Edits to a minibinder against a Nocardioides iron-binding protein

The target is an iron-binding protein from Nocardioides.

Target sequence: MTDAIPALAQRPTTIKAVRNGPLQLKGTFRLLDPNGEEYDLEGQRIVLLCRCGHSGNQPFCDSSHVRQGFTSQDRPPVCGTSEAESDDEGVA

Starting binder: SPDDRIIREMQLMLNKLRKAKSKNFKHTMTVGGKTFNIDMSGGPEETLDKILDMINTAHEVMMKNGASKKKMKEFFDIAAKIINIAQKKLQ

Predicted structure:
């Protein structure tokens, strides 16, 4: 099942899940802590966010995912789509 | 090994980037049969896109090659420094 990503007339912020690694963000975005306060990104347009849980500099990547052997799921589960392909193969 | 070559080329790029004045950086690098021409005299967004494309391509090549954890960590550490310095020079 292939999703069709909508064609956008503008350049959206990109969030890429790096295989077995961090989330790679590029563009314009706000990153908020649990109190709703913004992290100071110093004008950076590219940020790497930890998803392995082991970075010593949370929420940012520090390469811990490599040491920890983090493995990622590469796609969400696919909806079951056995369309009515059942041919009646009855022995007739 | 092909992964050692990638790491050396990335280290070379990082070293050149540290020494360059913000607009006087050009670097050409071939990874996975694809050539990346990175020139900071262009637009900041295009330059950052090319840098990310190069890094992501190199990462996938090294994963396909079965690079050790040590080499992969080396790669990621250098890549993070390249991204950080390039962004700051393009501001």
């Amino acid at each position: 099942m292939t999703d069709a990503i909508p064609a956008l007339a503008q350049r959206p912020t990109t969030i890429k899940a790096v295989r077995n690694g961090p989330l790679q963000l590029k563009g314009t975005f706000r990153l908020l802590d649990p109190n709703g306060e913004e992290y100071d990104l110093e004008g950076q347009r590219i940020v790497l966010l930890c998803r392995c849980g082991h970075s010593g500099n949370q929420p940012f990547c520090d390469s811990s995912h490599v040491r920890q052997g983090f493995t990622s799921q590469d796609r969400p589960p696919v909806c079951g789509t056995s369309e009515a392909e059942s041919d009646d193969e009855g022995v007739a | 090994s092909p992964d050692d070559r990638i790491i050396r080329e990335m280290q070379l790029m990082l070293n050149k980037l540290r020494k360059a004045k913000s607009k006087n950086f050009k670097h050409t690098m071939t990874v996975g049969g694809k050539t990346f021409n990175i020139d900071m005299s262009g637009g900041p967004e295009e330059t950052l896109d090319k840098i990310l494309d190069m890094i992501n391509t190199a990462h996938e090549v090294m994963m396909k090659n079965g690079a050790s954890k040590k080499k992969m960590k080396e790669f990621f550490d250098i890549a993070a420094k390249i991204i950080n310095i390039a962004q700051k020079k393009l501001q």

All structures and binding changes here are computed predictions, with no measurement to confirm them.

Problem 1. In the binder's second helix, E45 forms salt bridges with target K26 and R45, L52 packs against target Q24, K26 and I46, and E60 pairs with target R19. What does E45R/L52F/E60Q do?

Solution. Predicted affinity decreases sharply, and no reliable pose emerges. Reversing one negative charge and removing another probably suits these basic partners poorly, though the bulkier phenylalanine may contribute.

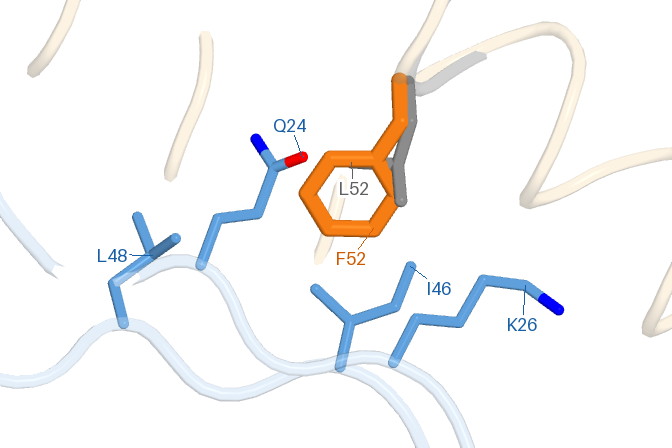
L52F near target Q24, K26, I46 and L48, with the variant overlaid on the earlier pose; the old side chain is gray, the new one orange and target residues blue. Here and below, any dashes link polar atoms that lie close in one sampled model; a bond that most other predictions lack is treated as absent in the text.

Problem 2. Binder D49 pairs with target K26, while in the third helix F76 rests against target P22 and H65, and I83 against target I46. How does D49W/F76H/I83T fare?

Solution. Predicted binding is weaker, and the binder docks differently. W49 meets target K16, V18 and Q24, H76 meets target V66 and R67, and T83 lies by target C61 through S63. Losing a salt bridge and hydrophobic packing together may undermine the original placement.

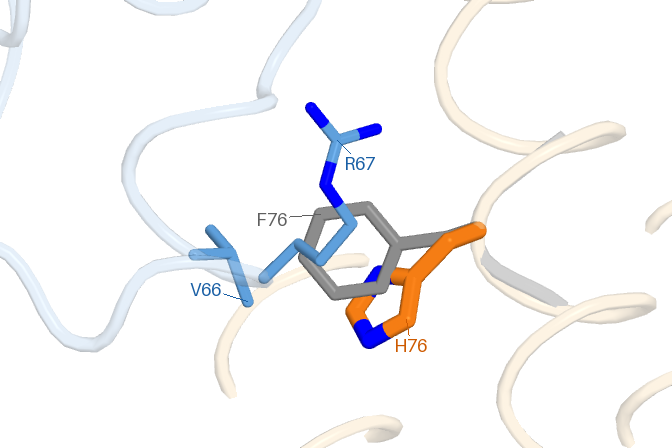
F76H beside target V66 and R67, with the old binder overlaid on the new pose.

Problem 3. Binder N56 packs against target K16 and hydrogen-bonds to target Q24, H59 contacts target R19, and K69 grazes target V66, R67 and G69. What follows from N56E/H59W/K69V?

Solution. Predicted binding is greatly reduced. E56 pairs with target K16, W59 packs on target V18, and V69 takes up target V66 as binder M72 loses it. The new contacts apparently fail to replace those with target Q24 and R19.

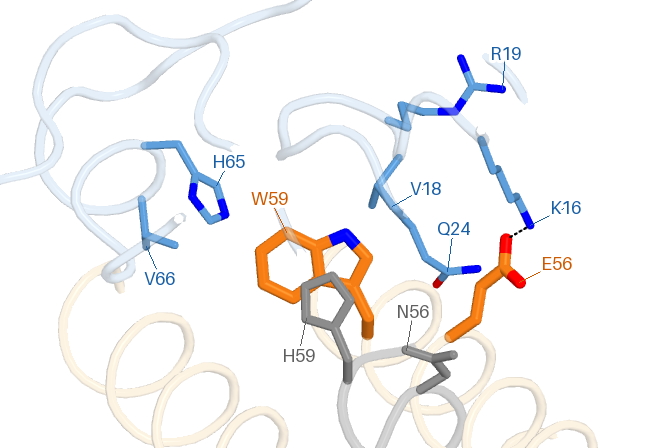
H59W and N56E with target K16, V18, R19, Q24, H65 and V66.

Problem 4. Binder E45 bridges target K26 and R45. What happens with the shorter acid of E45D?

Solution. Predicted binding is essentially unchanged, so the parent stays. D45 keeps both salt bridges and adds one to target R11, suggesting that either acid suits this basic patch.

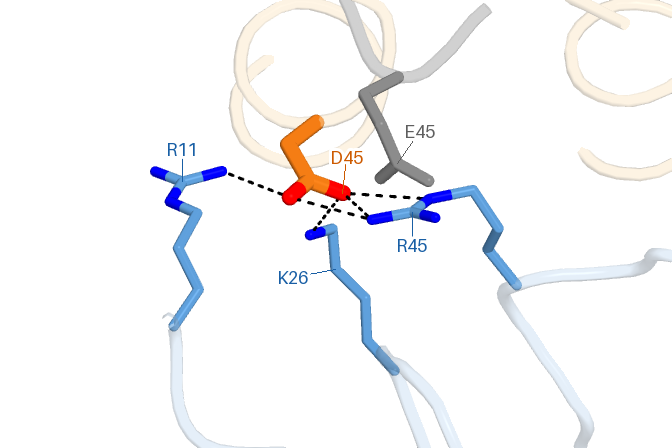
E45D with target R11, K26 and R45.

Problem 5. Binder D49 and E60 pair with target K26 and R19, respectively, and K73 lies against target V66. What is the effect of D49A/E60D/K73E?

Solution. Predicted affinity decreases. A49 only brushes target K26, D60 has no lasting contact, and binder D77 loses its hydrogen bond to target S63. E73 packs against target V66 and R67, but the lost salt bridges probably matter more.

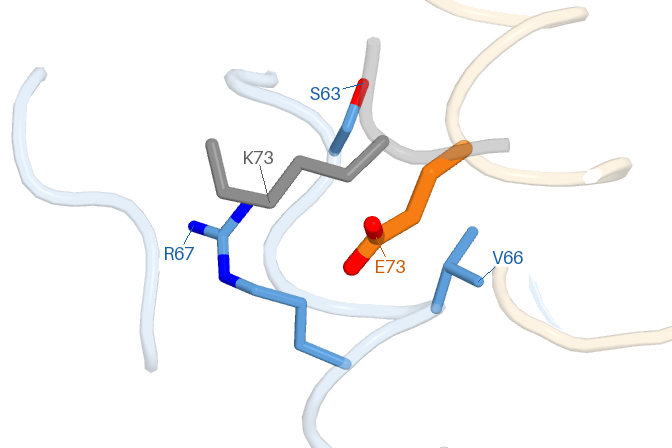
K73E with target S63, V66 and R67.

Problem 6. The ring of binder F76 sits against target P22 and H65. How does F76S compare with the parent?

Solution. This edit is expected to reduce affinity severely, and the model finds no trustworthy pose. Small, polar serine cannot supply a broad nonpolar surface, so the ring likely anchors the third helix.

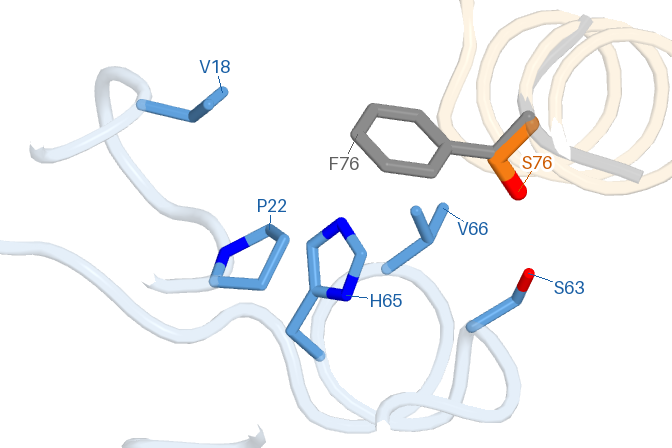
F76S near target V18, P22, S63, H65 and V66, with the variant overlaid on the earlier pose.

Problem 7. V31, in the binder's first strand, has no persistent target contact. What does V31I do?

Solution. Predicted affinity stays about level, and the parent is retained. I31 also stays clear of the target, and both β-branched residues suit a strand.

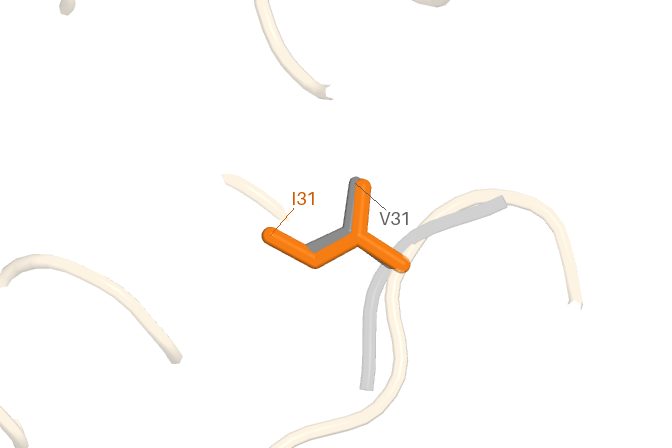
V31I, with no target residue near enough to draw.

Problem 8. Binder D49 pairs with target K26, and M63 packs against target R19 and N20. Q87 contacts target Q44 and I46 and hydrogen-bonds to the nearby backbone. How does D49W/M63E/Q87W fare?

Solution. Predicted binding is roughly unchanged, and the edits are set aside. W49 covers target K26, G27, R45 and I46, W87 packs on target R45, and E63 hydrogen-bonds to target N20. These gains may offset lost polar contacts, including those of binder D49, Q87, D77 and Q91.

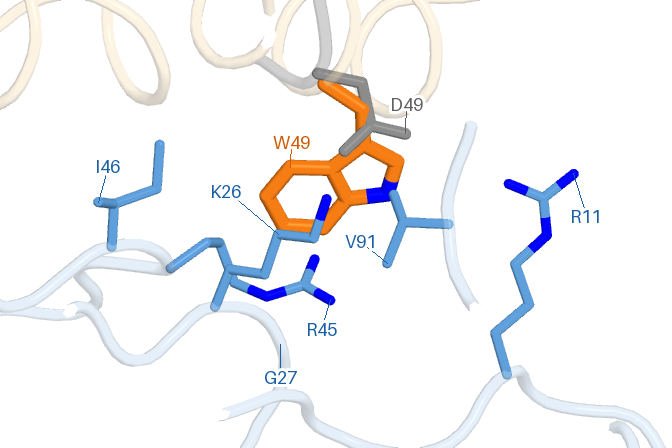
D49W with target R11, K26, G27, R45, I46 and V91.

Problem 9. Binder M63, in the second helix, lies against target R19 and N20. What does M63E do alone?

Solution. Predicted affinity increases, and this variant becomes the parent. E63 keeps the packing against target R19 and hydrogen-bonds to target N20. Glutamate offers similar reach with a charged tip, which probably suits this polar loop. The result suggests that the tryptophans in the previous variant together cancelled a benefit.

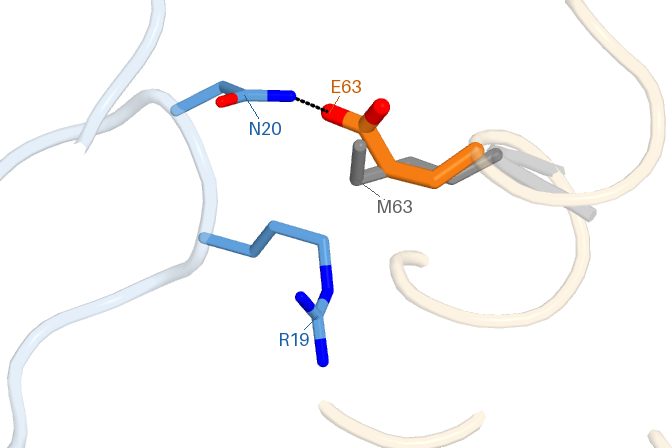
M63E with target R19 and N20.

Problem 10. Binder E46 skims target R11, E60 packs and pairs with target R19, and K69 lightly touches target V66, R67 and G69. What follows from E46L/E60N/K69R?

Solution. Predicted binding is much weaker. R69 hydrogen-bonds to the backbone of target R67, but L46 and N60 make no stable contact, and binder E63 stops packing against target R19. Losing hold of that arginine is a plausible cause.

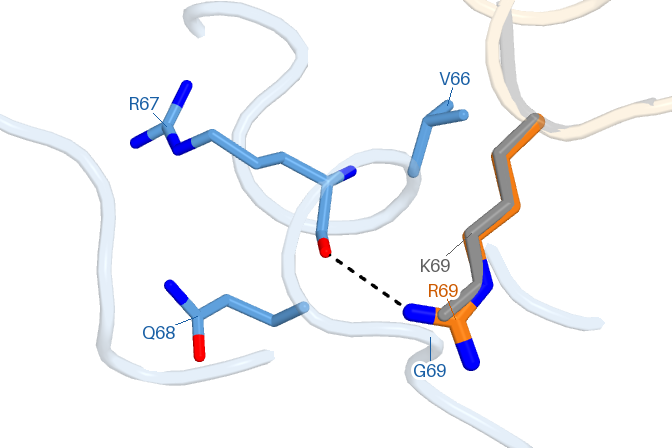
K69R with target V66, R67, Q68 and G69, the old binder overlaid on the new pose.

Problem 11. Binder E60 forms a salt bridge with target R19. What is the effect of E60R alone?

Solution. Predicted affinity decreases steeply. R60 finds no lasting partner, presumably because attraction to target R19 becomes repulsion. Earlier variants with glutamine, aspartate or asparagine here also lose ground, consistent with a need for both charge and length, although they carry other edits.

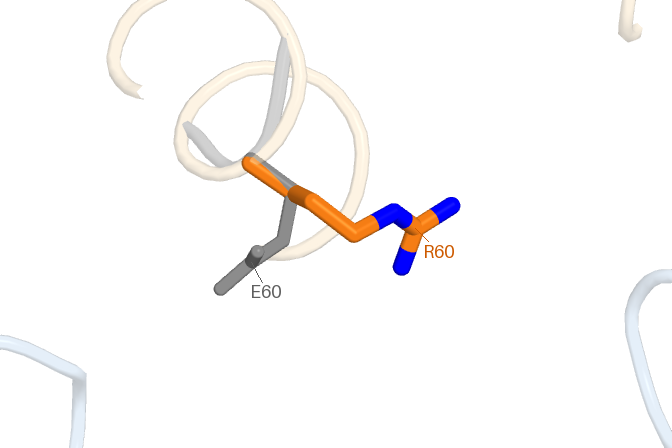
E60R, the old binder overlaid on the new pose, with no target residue close enough to draw.

Problem 12. N37, in the binder's second strand, makes no regular contact with the target. How does N37T compare?

Solution. Predicted binding is about the same, and the parent stands. T37 likewise stays out of the interface, which probably explains the tolerance.

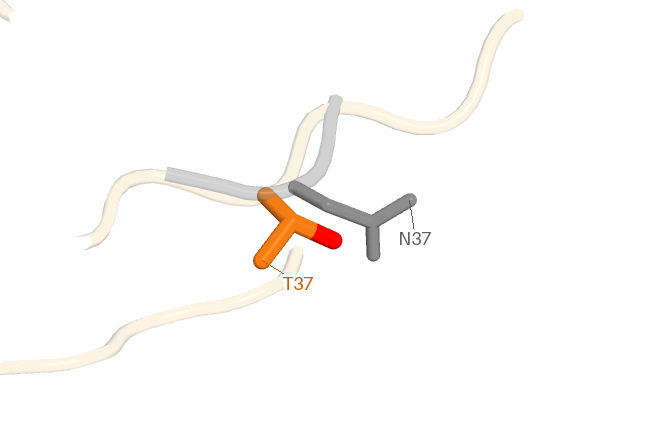
N37T, with no target residue within drawing range.

Problem 13. Binder E45 pairs with target K26 and R45, E60 pairs with target R19, and E63 contacts target R19 and N20. What does E45K/E60N/E63D do?

Solution. The combination is expected to reduce affinity greatly. K45 merely packs against target R45, and N60 disengages. D63 forms a salt bridge with target R19 but gives up target N20, apparently too little compensation for the acids removed.

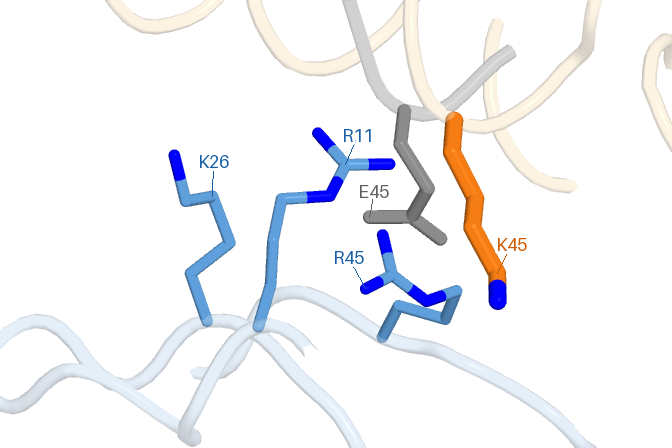
E45K with target R11, K26 and R45.

Problem 14. In the binder's third helix, K73 packs against target V66, D77 hydrogen-bonds to target S63, and A80 has no consistent contact. How does K73L/D77E/A80I fare?

Solution. Predicted binding is improved, and all three edits pass into the new parent. L73 packs against target V66 and R67, E77 only grazes target S63 and R67, and I80 just reaches target L48, C61 and S63. Added nonpolar surface and less positive charge near target R67 may outweigh the lost hydrogen bond, but no edit can be credited individually.

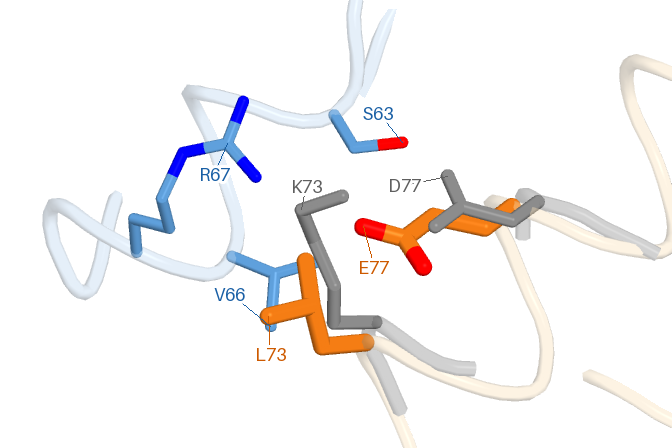
K73L and D77E with target S63, V66 and R67.

Problem 15. Binder L52 packs against target Q24, K26 and I46, F76 now against target H65 and V66, and I83 against target I46. What follows from L52E/F76V/I83K?

Solution. Predicted binding is far weaker. E52 pairs with target K26, and both E52 and K83 hydrogen-bond to target Q24, which binder N56 releases. Neither packs against target I46, and V76 loses target H65. The new polar bonds seem a poor exchange for hydrophobic packing.

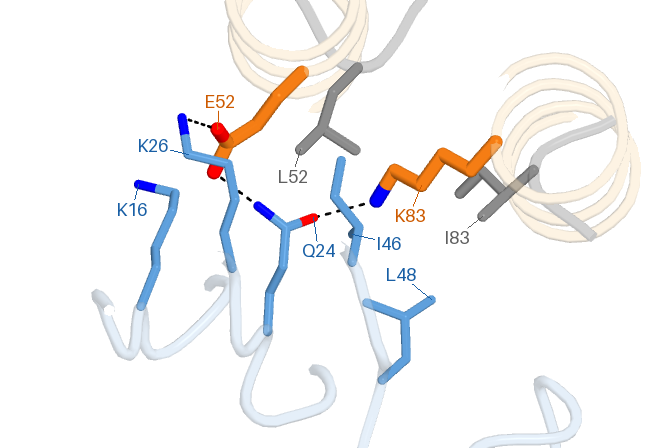
L52E and I83K with target K16, Q24, K26, I46 and L48.

Problem 16. Binder L48 rests on target I46, D49 now bridges target R11 and K26, and E63 contacts target R19 and N20. What is the effect of L48M/D49S/E63D?

Solution. Predicted affinity decreases. M48 still packs on target I46, but S49 offers only a hydrogen bond to target K26, and D63 scarcely reaches target R19. The lost salt bridges and shorter reach are likely costs.

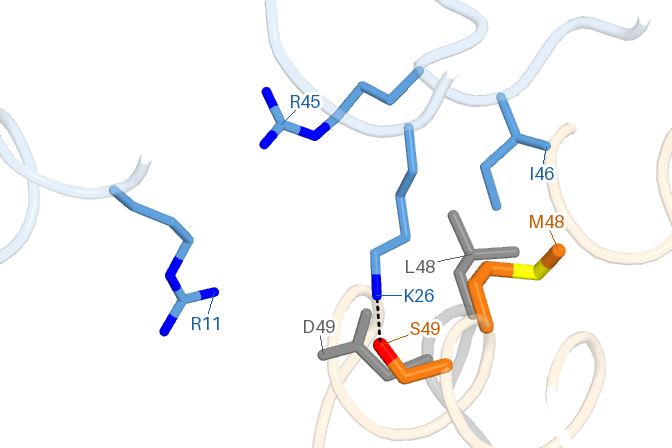
D49S and L48M with target R11, K26, R45 and I46.

The best design overall carries M63E/K73L/D77E/A80I, with a confidently modelled interface and stronger predicted binding than the start.

Final binder: SPDDRIIREMQLMLNKLRKAKSKNFKHTMTVGGKTFNIDMSGGPEETLDKILDMINTAHEVMEKNGASKKKMLEFFEIAIKIINIAQKKLQ

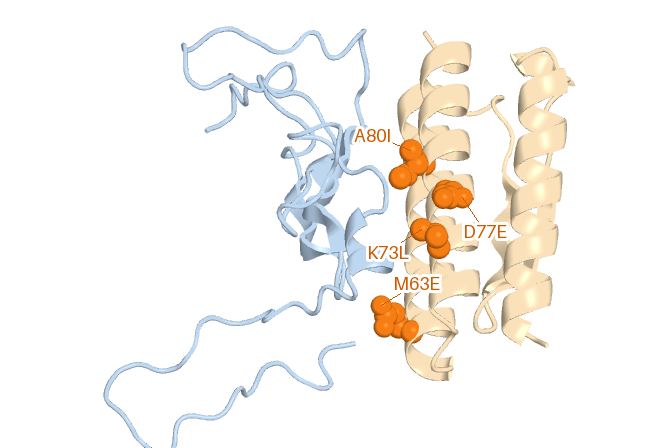
The whole final complex, with the target pale blue, the binder pale orange and side chains that differ from the start as orange spheres.

The predictions favor a binder that combines acidic side chains with hydrophobic packing. On the second helix, they favor acids at binder positions 45 and 49 facing target R11, K26 and R45, and glutamates at 60 and 63 facing target R19 and N20. The best design also keeps N56 against target K16 and Q24, H59 against target R19, and Q87 bonded to the target backbone.

For packing, they favor the ring of binder F76 near target H65 and V66, and nonpolar L48, L52 and I83 around target I46. Binder L73 and I80 are supported only as a set with E77.

The clearest things to avoid, each isolated by a single edit, are arginine at binder position 60 and serine at 76. Combined edits also argue against positive charge at 45, shorter side chains at 60 and 63, and charged residues at 52 and 83, even when these make new salt bridges or hydrogen bonds.